# Tuning a minibinder against a GyrI-like protein

The target was a GyrI-like domain-containing protein from an unclassified Paenibacillus, and the starting design was a 63-residue minibinder with two helices.

Target sequence: MMKSIVEQQGTLKLAGFGVRTTNQEEAGPNGRIPALWTQYFQLAGTHSNEAQAQDDFIYGVYTDYETDASGAYTAFIGHAYDLDLPMTTETTGASAAANIQQIVVPSSMYRVFETRRGPMPQVVIEAWQEIWAYYETAAEQRAYTGDFERYDKNDYQDGEAAVRIYIAIKG

Starting design: MLSKEEMIEIIIQSQKDFQKALFDIYMKNNDDDDDDDELKEAIEKQQKKFKSFVKKVLKELED

The predicted pose of the binder on its target:
Amino acid sequence: MMKSIVEQQGTLKLAGFGVRTTNQEEAGPNGRIPALWTQYFQLAGTHSNEAQAQDDFIYGVYTDYETDASGAYTAFIGHAYDLDLPMTTETTGASAAANIQQIVVPSSMYRVFETRRGPMPQVVIEAWQEIWAYYETAAEQRAYTGDFERYDKNDYQDGEAAVRIYIAIKG
Amino acid sequence: MLSKEEMIEIIIQSQKDFQKALFDIYMKNNDDDDDDDELKEAIEKQQKKFKSFVKKVLKELED
Repeated sequence: MMKSIVEQQGTLKLAGFGVRTTNQEEAGPNGRIPALWTQYFQLAGTHSNEAQAQDDFIYGVYTDYETDASGAYTAFIGHAYDLDLPMTTETTGASAAANIQQIVVPSSMYRVFETRRGPMPQVVIEAWQEIWAYYETAAEQRAYTGDFERYDKNDYQDGEAAVRIYIAIKG
Repeated sequence: MLSKEEMIEIIIQSQKDFQKALFDIYMKNNDDDDDDDELKEAIEKQQKKFKSFVKKVLKELED
């Protein structure tokens, strides 16, 4: 059973890539999130000078929920980036700088779970199964304003890491 | 002969293995000696291996 704490977290401003999906889609062979990780890693390796990360974390975000976890949502992978970039509602073509999107995850109270140390993405998949079970019986209610996984680049060692998972809660 | 369900599970496991390989490549290349072309080539090589494997499994499913 994962340990968890309650923590206030301020607004996150992220640069990266997103895709619309469902849990049903991601459970099958045509899931969209693996390709999103490919896109992020290719960009982060190629455009590090232009999309300067402001911390040493990678964020996997679930936001824009249609209803709750049973409906559609946006999955987004990115890093912290201050808004020195112009705000835009469009993505330009596939040039060296052009496809980076921005999102804002609102300030909230979070229940923060920490995974066991282990191989990616296995420890995160296991952790989400425990989190879903936790909320089947909890009195605490999820806010669905934006949930995220926080990957510490400095903690990844020997093919293993521990990951923090932030679940937005009411209250 | 594998069932359809078993072949789908193999594809899903291959997706997980592929994602692990990408994490390893990206996080290992956090040192100063790597350049963008080497990282990009390593990621593309893993993606090609993954796509080739999935195509092979899907071909077995047709039989």

The binder's first helix ran from target Pro29, across Trp37 and Phe41, to Tyr156. Its second helix touched the target around Phe41, Gln42 and Thr46. All structures and outcomes here were computed, with no experiment behind them. Each variant was built on the incumbent, the best design so far, and compared with it.

## F23L and N30S

With F23L and N30S, predicted affinity fell, and no reliable pose emerged. In the first helix, binder Phe23 had nestled among target Trp37, Phe41, Met120, Tyr151 and Tyr156, while Asn30 had no steady partner. Leucine may have underfilled this aromatic pocket, though neither mutation was tested alone.

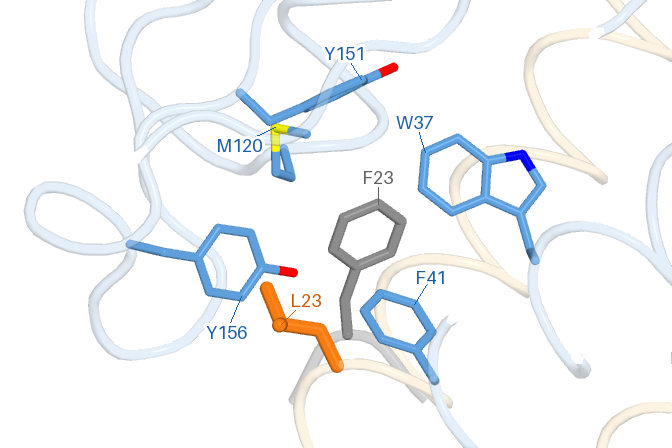
F23L beside target Trp37, Phe41, Met120, Tyr151 and Tyr156, with the old side chain gray, the new one orange and target residues blue. Dashes in these pictures mark polar contacts in a single prediction; the description keeps to bonds found in a majority of the models.

## Y26R

Y26R probably impaired binding, leaving the placement uncertain. Binder Tyr26, a turn beyond Phe23, had rested on target Phe41, Ala44 and Ile58. A flexible, charged arginine presumably covered this nonpolar patch less well than a ring.

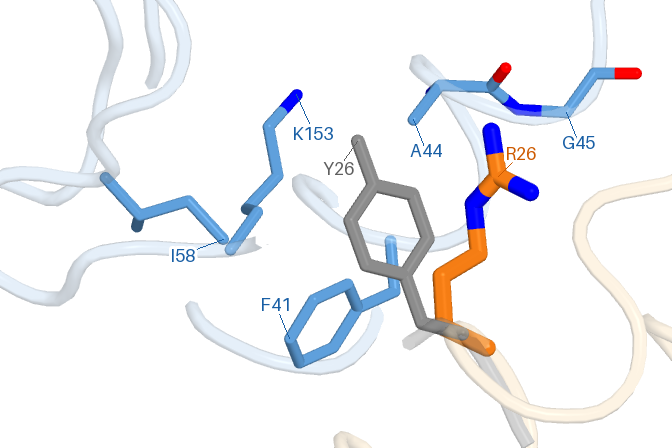
Y26R near target Phe41, Ala44, Ile58 and Lys153.

## K16I, K20W and Y26M

If K16I, K20W and Y26M were made, binding would probably be compromised. Binder Lys16 had lain against target Pro121 and Ile125, and Lys20 against Pro119 and Met120. Losing the Tyr26 ring again was a plausible cause, but three mutations and no dependable pose left that open.

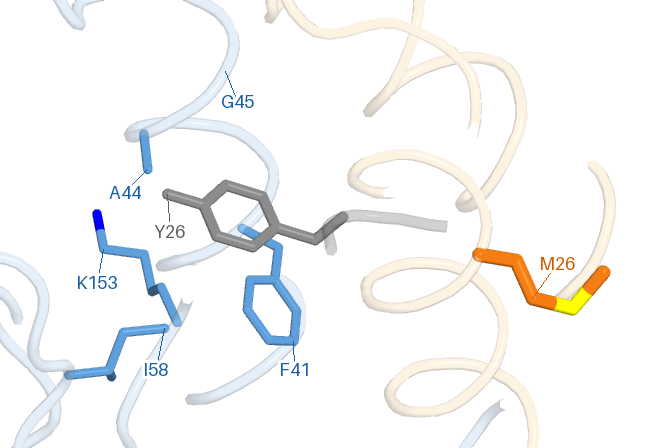
Y26M, laid onto the earlier pose, near target Phe41, Ala44 and Ile58.

## Q19Y, L22F and I43Y

What Q19Y, L22F and I43Y produced was weaker predicted binding, without a settled pose. Binder Gln19 had touched target Trp37 and Pro121, while Leu22 and the second helix's Ile43 both met target Phe41. Three new rings may have crowded the interface.

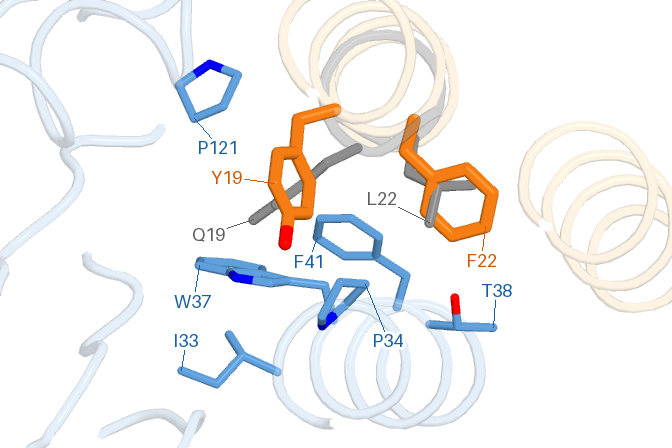
Q19Y and L22F near target Trp37, Thr38, Phe41 and Pro121.

## Q15L and D24A

Here Q15L and D24A were examined. Predicted binding was diminished, and the pose became doubtful. Binder Gln15 had hydrogen-bonded to the backbone of target Pro29, and Asp24 to target Tyr156. Neither nonpolar replacement could supply such a bond.

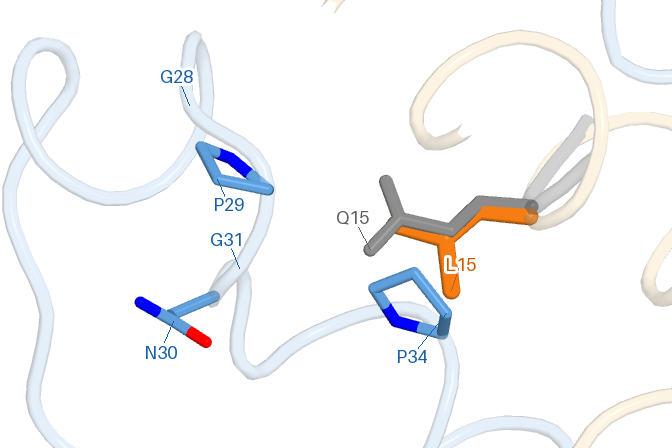
Q15L, laid onto the earlier pose, near target Gly28, Pro29 and Pro34.

## Q47Y

With Q47Y, predicted affinity rose. In the second helix, binder Gln47 had only grazed target Thr38 and Gln42, whereas tyrosine settled against Thr38, probably burying more surface. Binder Tyr26 also gained hydrogen bonds to target Glu50 and the Gly45 backbone. This variant became the incumbent.

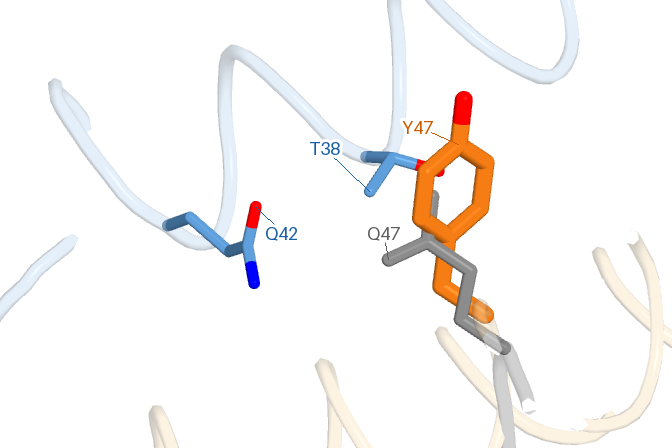
Q47Y beside target Thr38 and Gln42.

## I11L, Q19N and D36N

I11L, Q19N and D36N probably impaired binding severely, and gave no trustworthy pose. Binder Ile11 had touched target Pro29, Gln19 had met Pro34 and Pro121, and Asp36 had hydrogen-bonded to His47 and Ser48. Each mutation looked conservative, but changed branching, reach or charge at a contact.

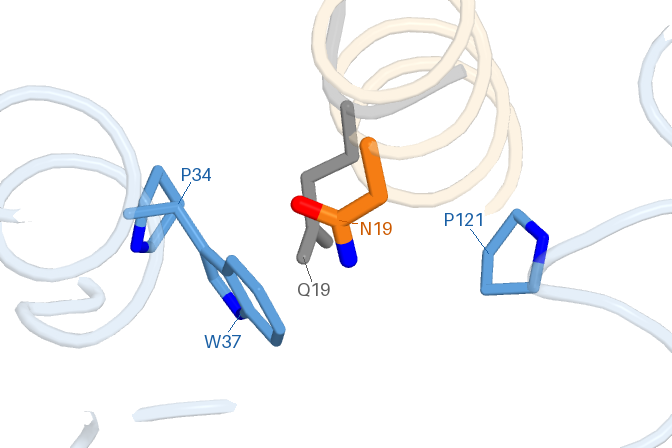
Q19N near target Pro34, Trp37 and Pro121.

## F23Y

If F23Y were made, binding would probably be badly compromised. One added hydroxyl cost the binder its defined pose. The target pocket around Phe23 apparently had no room for that group, or no partner to repay its burial.

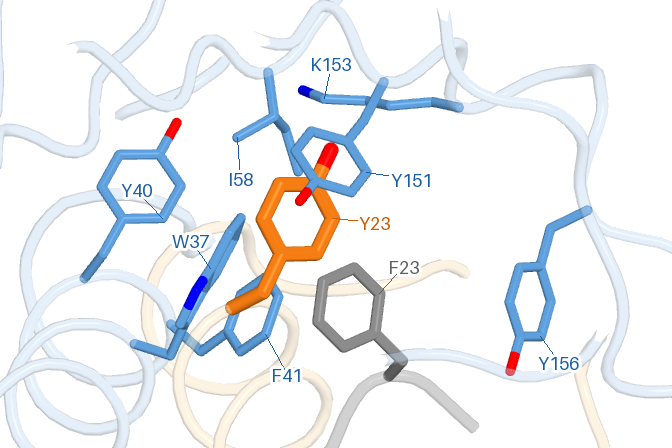
F23Y, laid onto the earlier pose, among target Trp37, Phe41, Tyr151 and Tyr156.

## I11E and F23M

What I11E and F23M produced was much weaker predicted binding, with no convincing pose. Glutamate put a charge where binder Ile11 had met target Pro29, and methionine lacked the flat face that Phe23 offered its pocket. Either could have been responsible.

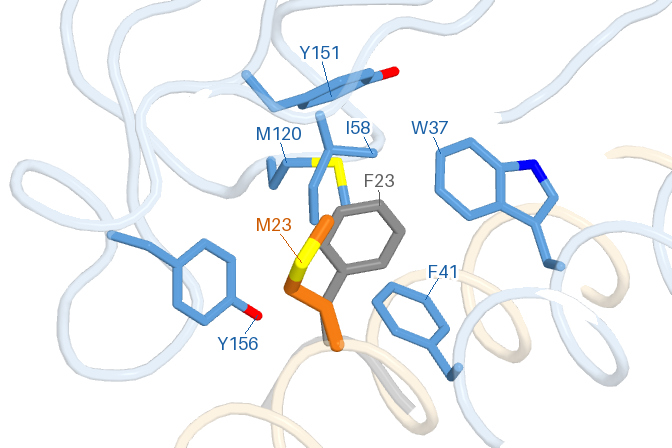
F23M among target Trp37, Phe41, Met120, Tyr151 and Tyr156.

## Q19L and F50Y

Here Q19L and F50Y were examined. Predicted binding was enhanced. Binder Leu19 kept glutamine's contacts with target Pro34 and Pro121 and added Trp37, surroundings that suit a nonpolar side chain. In the second helix, Tyr50 reached target Pro34, where phenylalanine had made no steady contact. Binder Tyr26 lost its bond to target Gly45, but both mutations were carried forward.

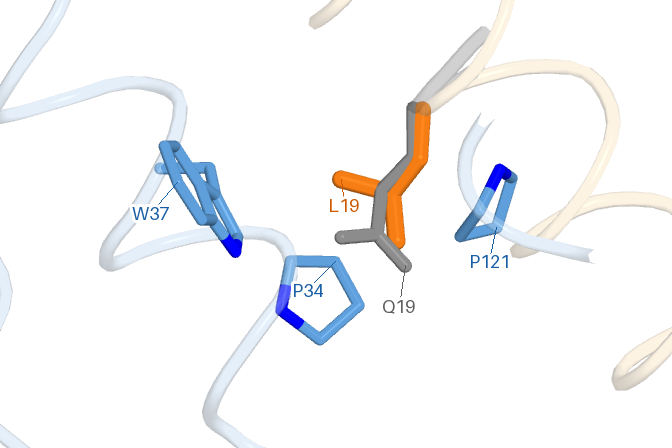
Q19L among target Pro34, Trp37 and Pro121.

## F23L and I43F

With F23L and I43F, predicted affinity fell sharply and the pose was unresolved. The binder again lost its pocket-filling ring, while a larger side chain replaced Ile43 against target Phe41 and Gln42. A ring there evidently did not compensate.

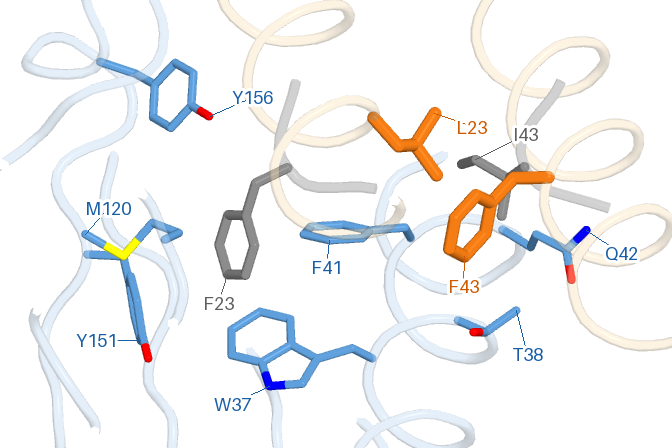
F23L and I43F, laid onto the earlier pose, near target Trp37, Phe41, Gln42 and Tyr151.

## D36E

D36E probably made no difference to binding. Binder Asp36, early in the second helix, now only brushed target Thr46 and His47. The longer glutamate touched both and hydrogen-bonded to Thr46, but such bonds may gain little in competition with water. The incumbent stayed.

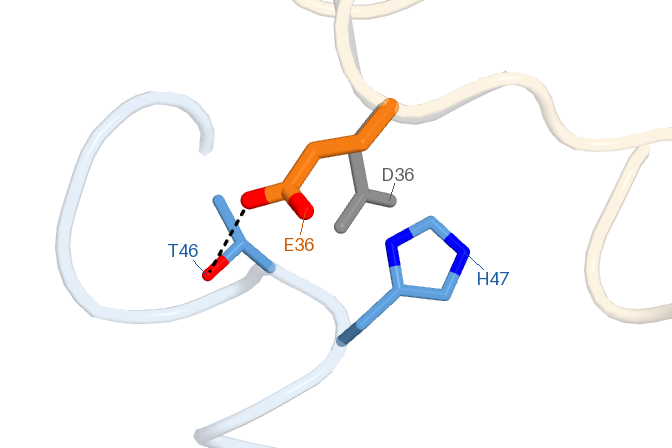
D36E beside target Thr46 and His47.

## F23L and L58F

If F23L and L58F were made, binding would probably be heavily compromised. Binder Leu58 had scarcely reached target Pro29 and Asn30. As in every variant with Leu23, no reliable pose emerged, pointing toward the loss of Phe23.

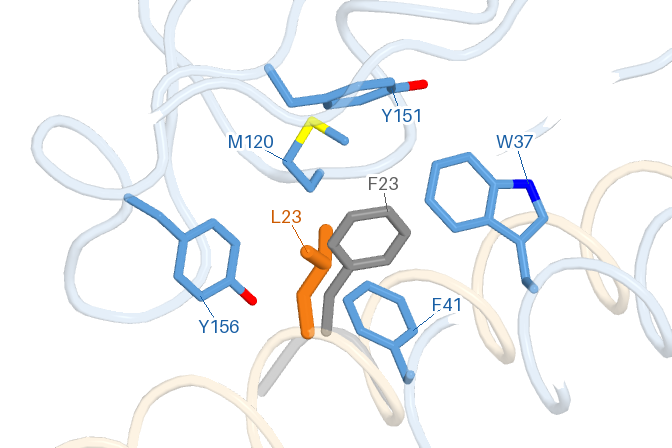
F23L among target Trp37, Phe41, Met120, Tyr151 and Tyr156.

## N29H and K55A

What N29H and K55A produced was tighter predicted binding. Late in the first helix, binder Asn29 had lacked a steady partner, but histidine leaned on target His47 and hydrogen-bonded to it. Binder position 55 made no lasting contact either way, so His29 was the likelier contributor. Both mutations were kept.

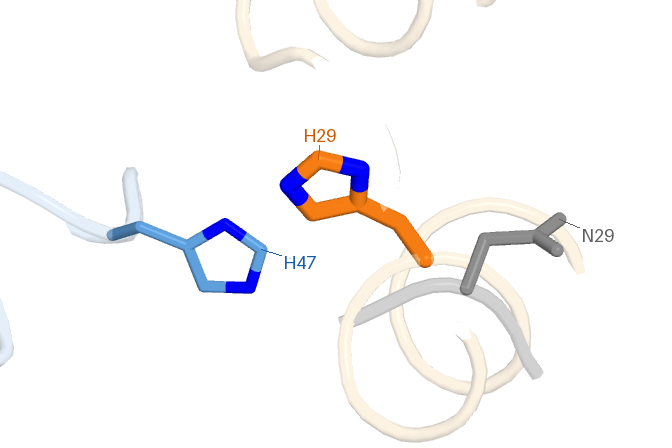
N29H beside target His47.

## K40R and I43Y

Here K40R and I43Y were examined. Predicted binding was greatly diminished. Binder Lys40 had lain against target Gln42 and bonded to it through its own backbone, whereas arginine hardly reached it. Tyr43 retained isoleucine's partners, target Phe41 and Gln42. These modest contact changes did not explain so large a drop.

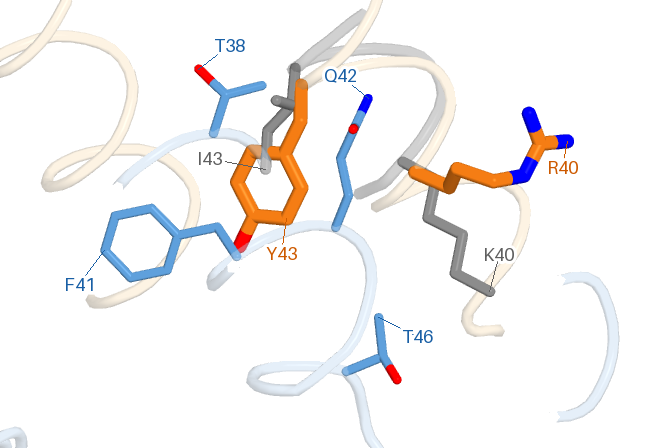
K40R and I43Y near target Phe41, Gln42 and Thr46.

## I12Q and K40F

With I12Q and K40F, predicted affinity rose. Binder Ile12 had rested on target Gly28, while glutamine hydrogen-bonded to the Ala27 backbone. Phe40 preserved both of lysine's interactions with target Gln42, perhaps with a firmer surface, and binder Glu44 gained a bond to that residue. Although binder Ile8 and Gln15 lost contact with target Pro29, this became the incumbent.

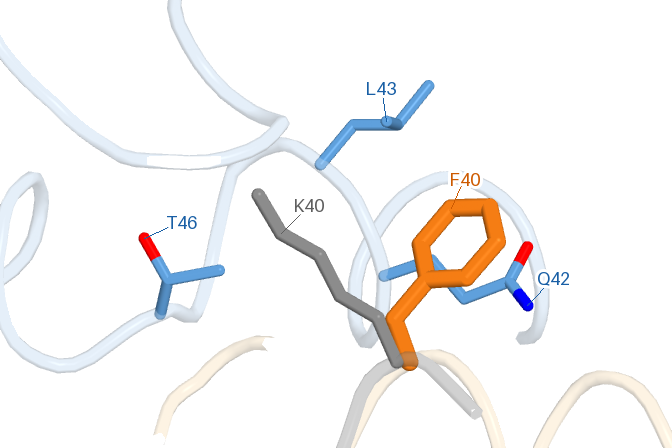
K40F near target Gln42, Leu43 and Thr46.

## M27F and N30R

M27F and N30R probably left binding unchanged. Binder Phe27 kept methionine's partners, target Lys153 and Tyr156. Arg30 reached further than asparagine, forming a salt bridge with target Glu50 and a hydrogen bond to the Lys153 backbone. The added contacts brought no net gain, and the incumbent stayed.

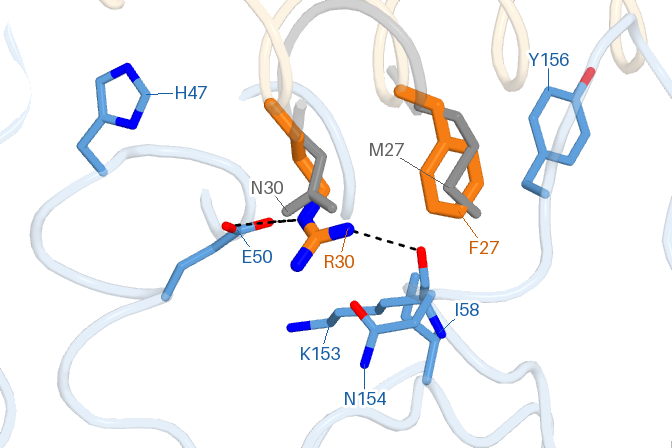
M27F and N30R near target Glu50, Lys153 and Tyr156.

## Q15A, F18L and N30R

If Q15A, F18L and N30R were made, binding would probably be improved. Binder Ala15 still touched target Pro34, while Leu18 largely withdrew from it. Arg30 now formed salt bridges with target Glu50 and Asp56 and a hydrogen bond to Asn154, despite the like charge of nearby Lys153. Binder Gln12 added bonds to the target's Glu26 and Gly28 backbone. The smaller side chains may have let the helix settle, though no mutation could be credited alone. All three were kept.

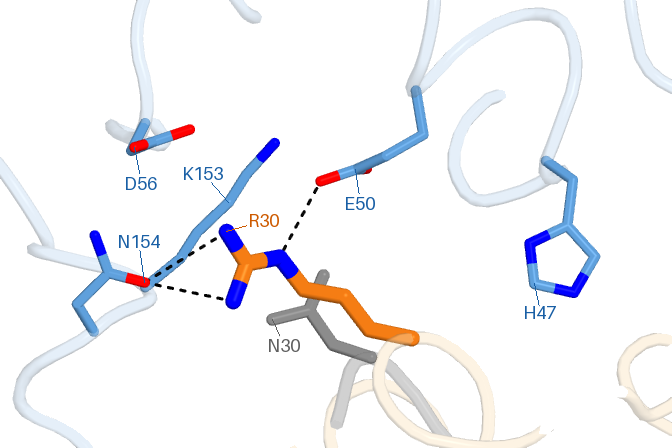
N30R near target Glu50, Asp56, Lys153 and Asn154.

## What this target wants from a binder

The best design combined I12Q, Q15A, F18L, Q19L, N29H, N30R, K40F, Q47Y, F50Y and K55A. Its modelled interface was confident, and its predicted binding far exceeded that of the start.

Final design: MLSKEEMIEIIQQSAKDLLKALFDIYMKHRDDDDDDDELFEAIEKQYKKYKSFVAKVLKELED

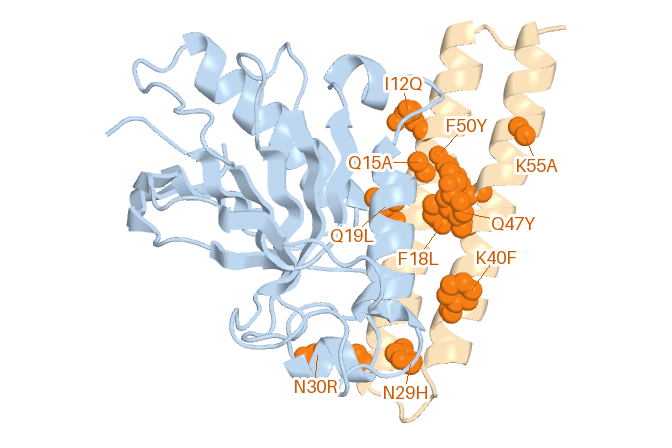
The final complex, with the target pale blue, the binder pale orange and side chains that differ from the start as orange spheres.

The predictions favored a nonpolar core on the first helix: binder Phe23 in the aromatic pocket, Leu19 and Leu22 against target Trp37, and the Tyr26 ring over target Phe41. On the second helix, they favored Tyr47 on target Thr38 and, with less direct evidence, Phe40 on Gln42 and Tyr50 on Pro34.

Around that core, the favored designs placed polar groups within reach of specific partners. Binder Gln12 met the target backbone at residues 26 to 28, Asp24 met Tyr156, His29 met His47, and Arg30 met Glu50 and Asp56.

The predictions argued most clearly against replacing binder Phe23, even with tyrosine, and against arginine at 26. Variants that replaced Tyr26 with methionine, changed Ile11 or put a ring at 43 also fared poorly, though always alongside other mutations.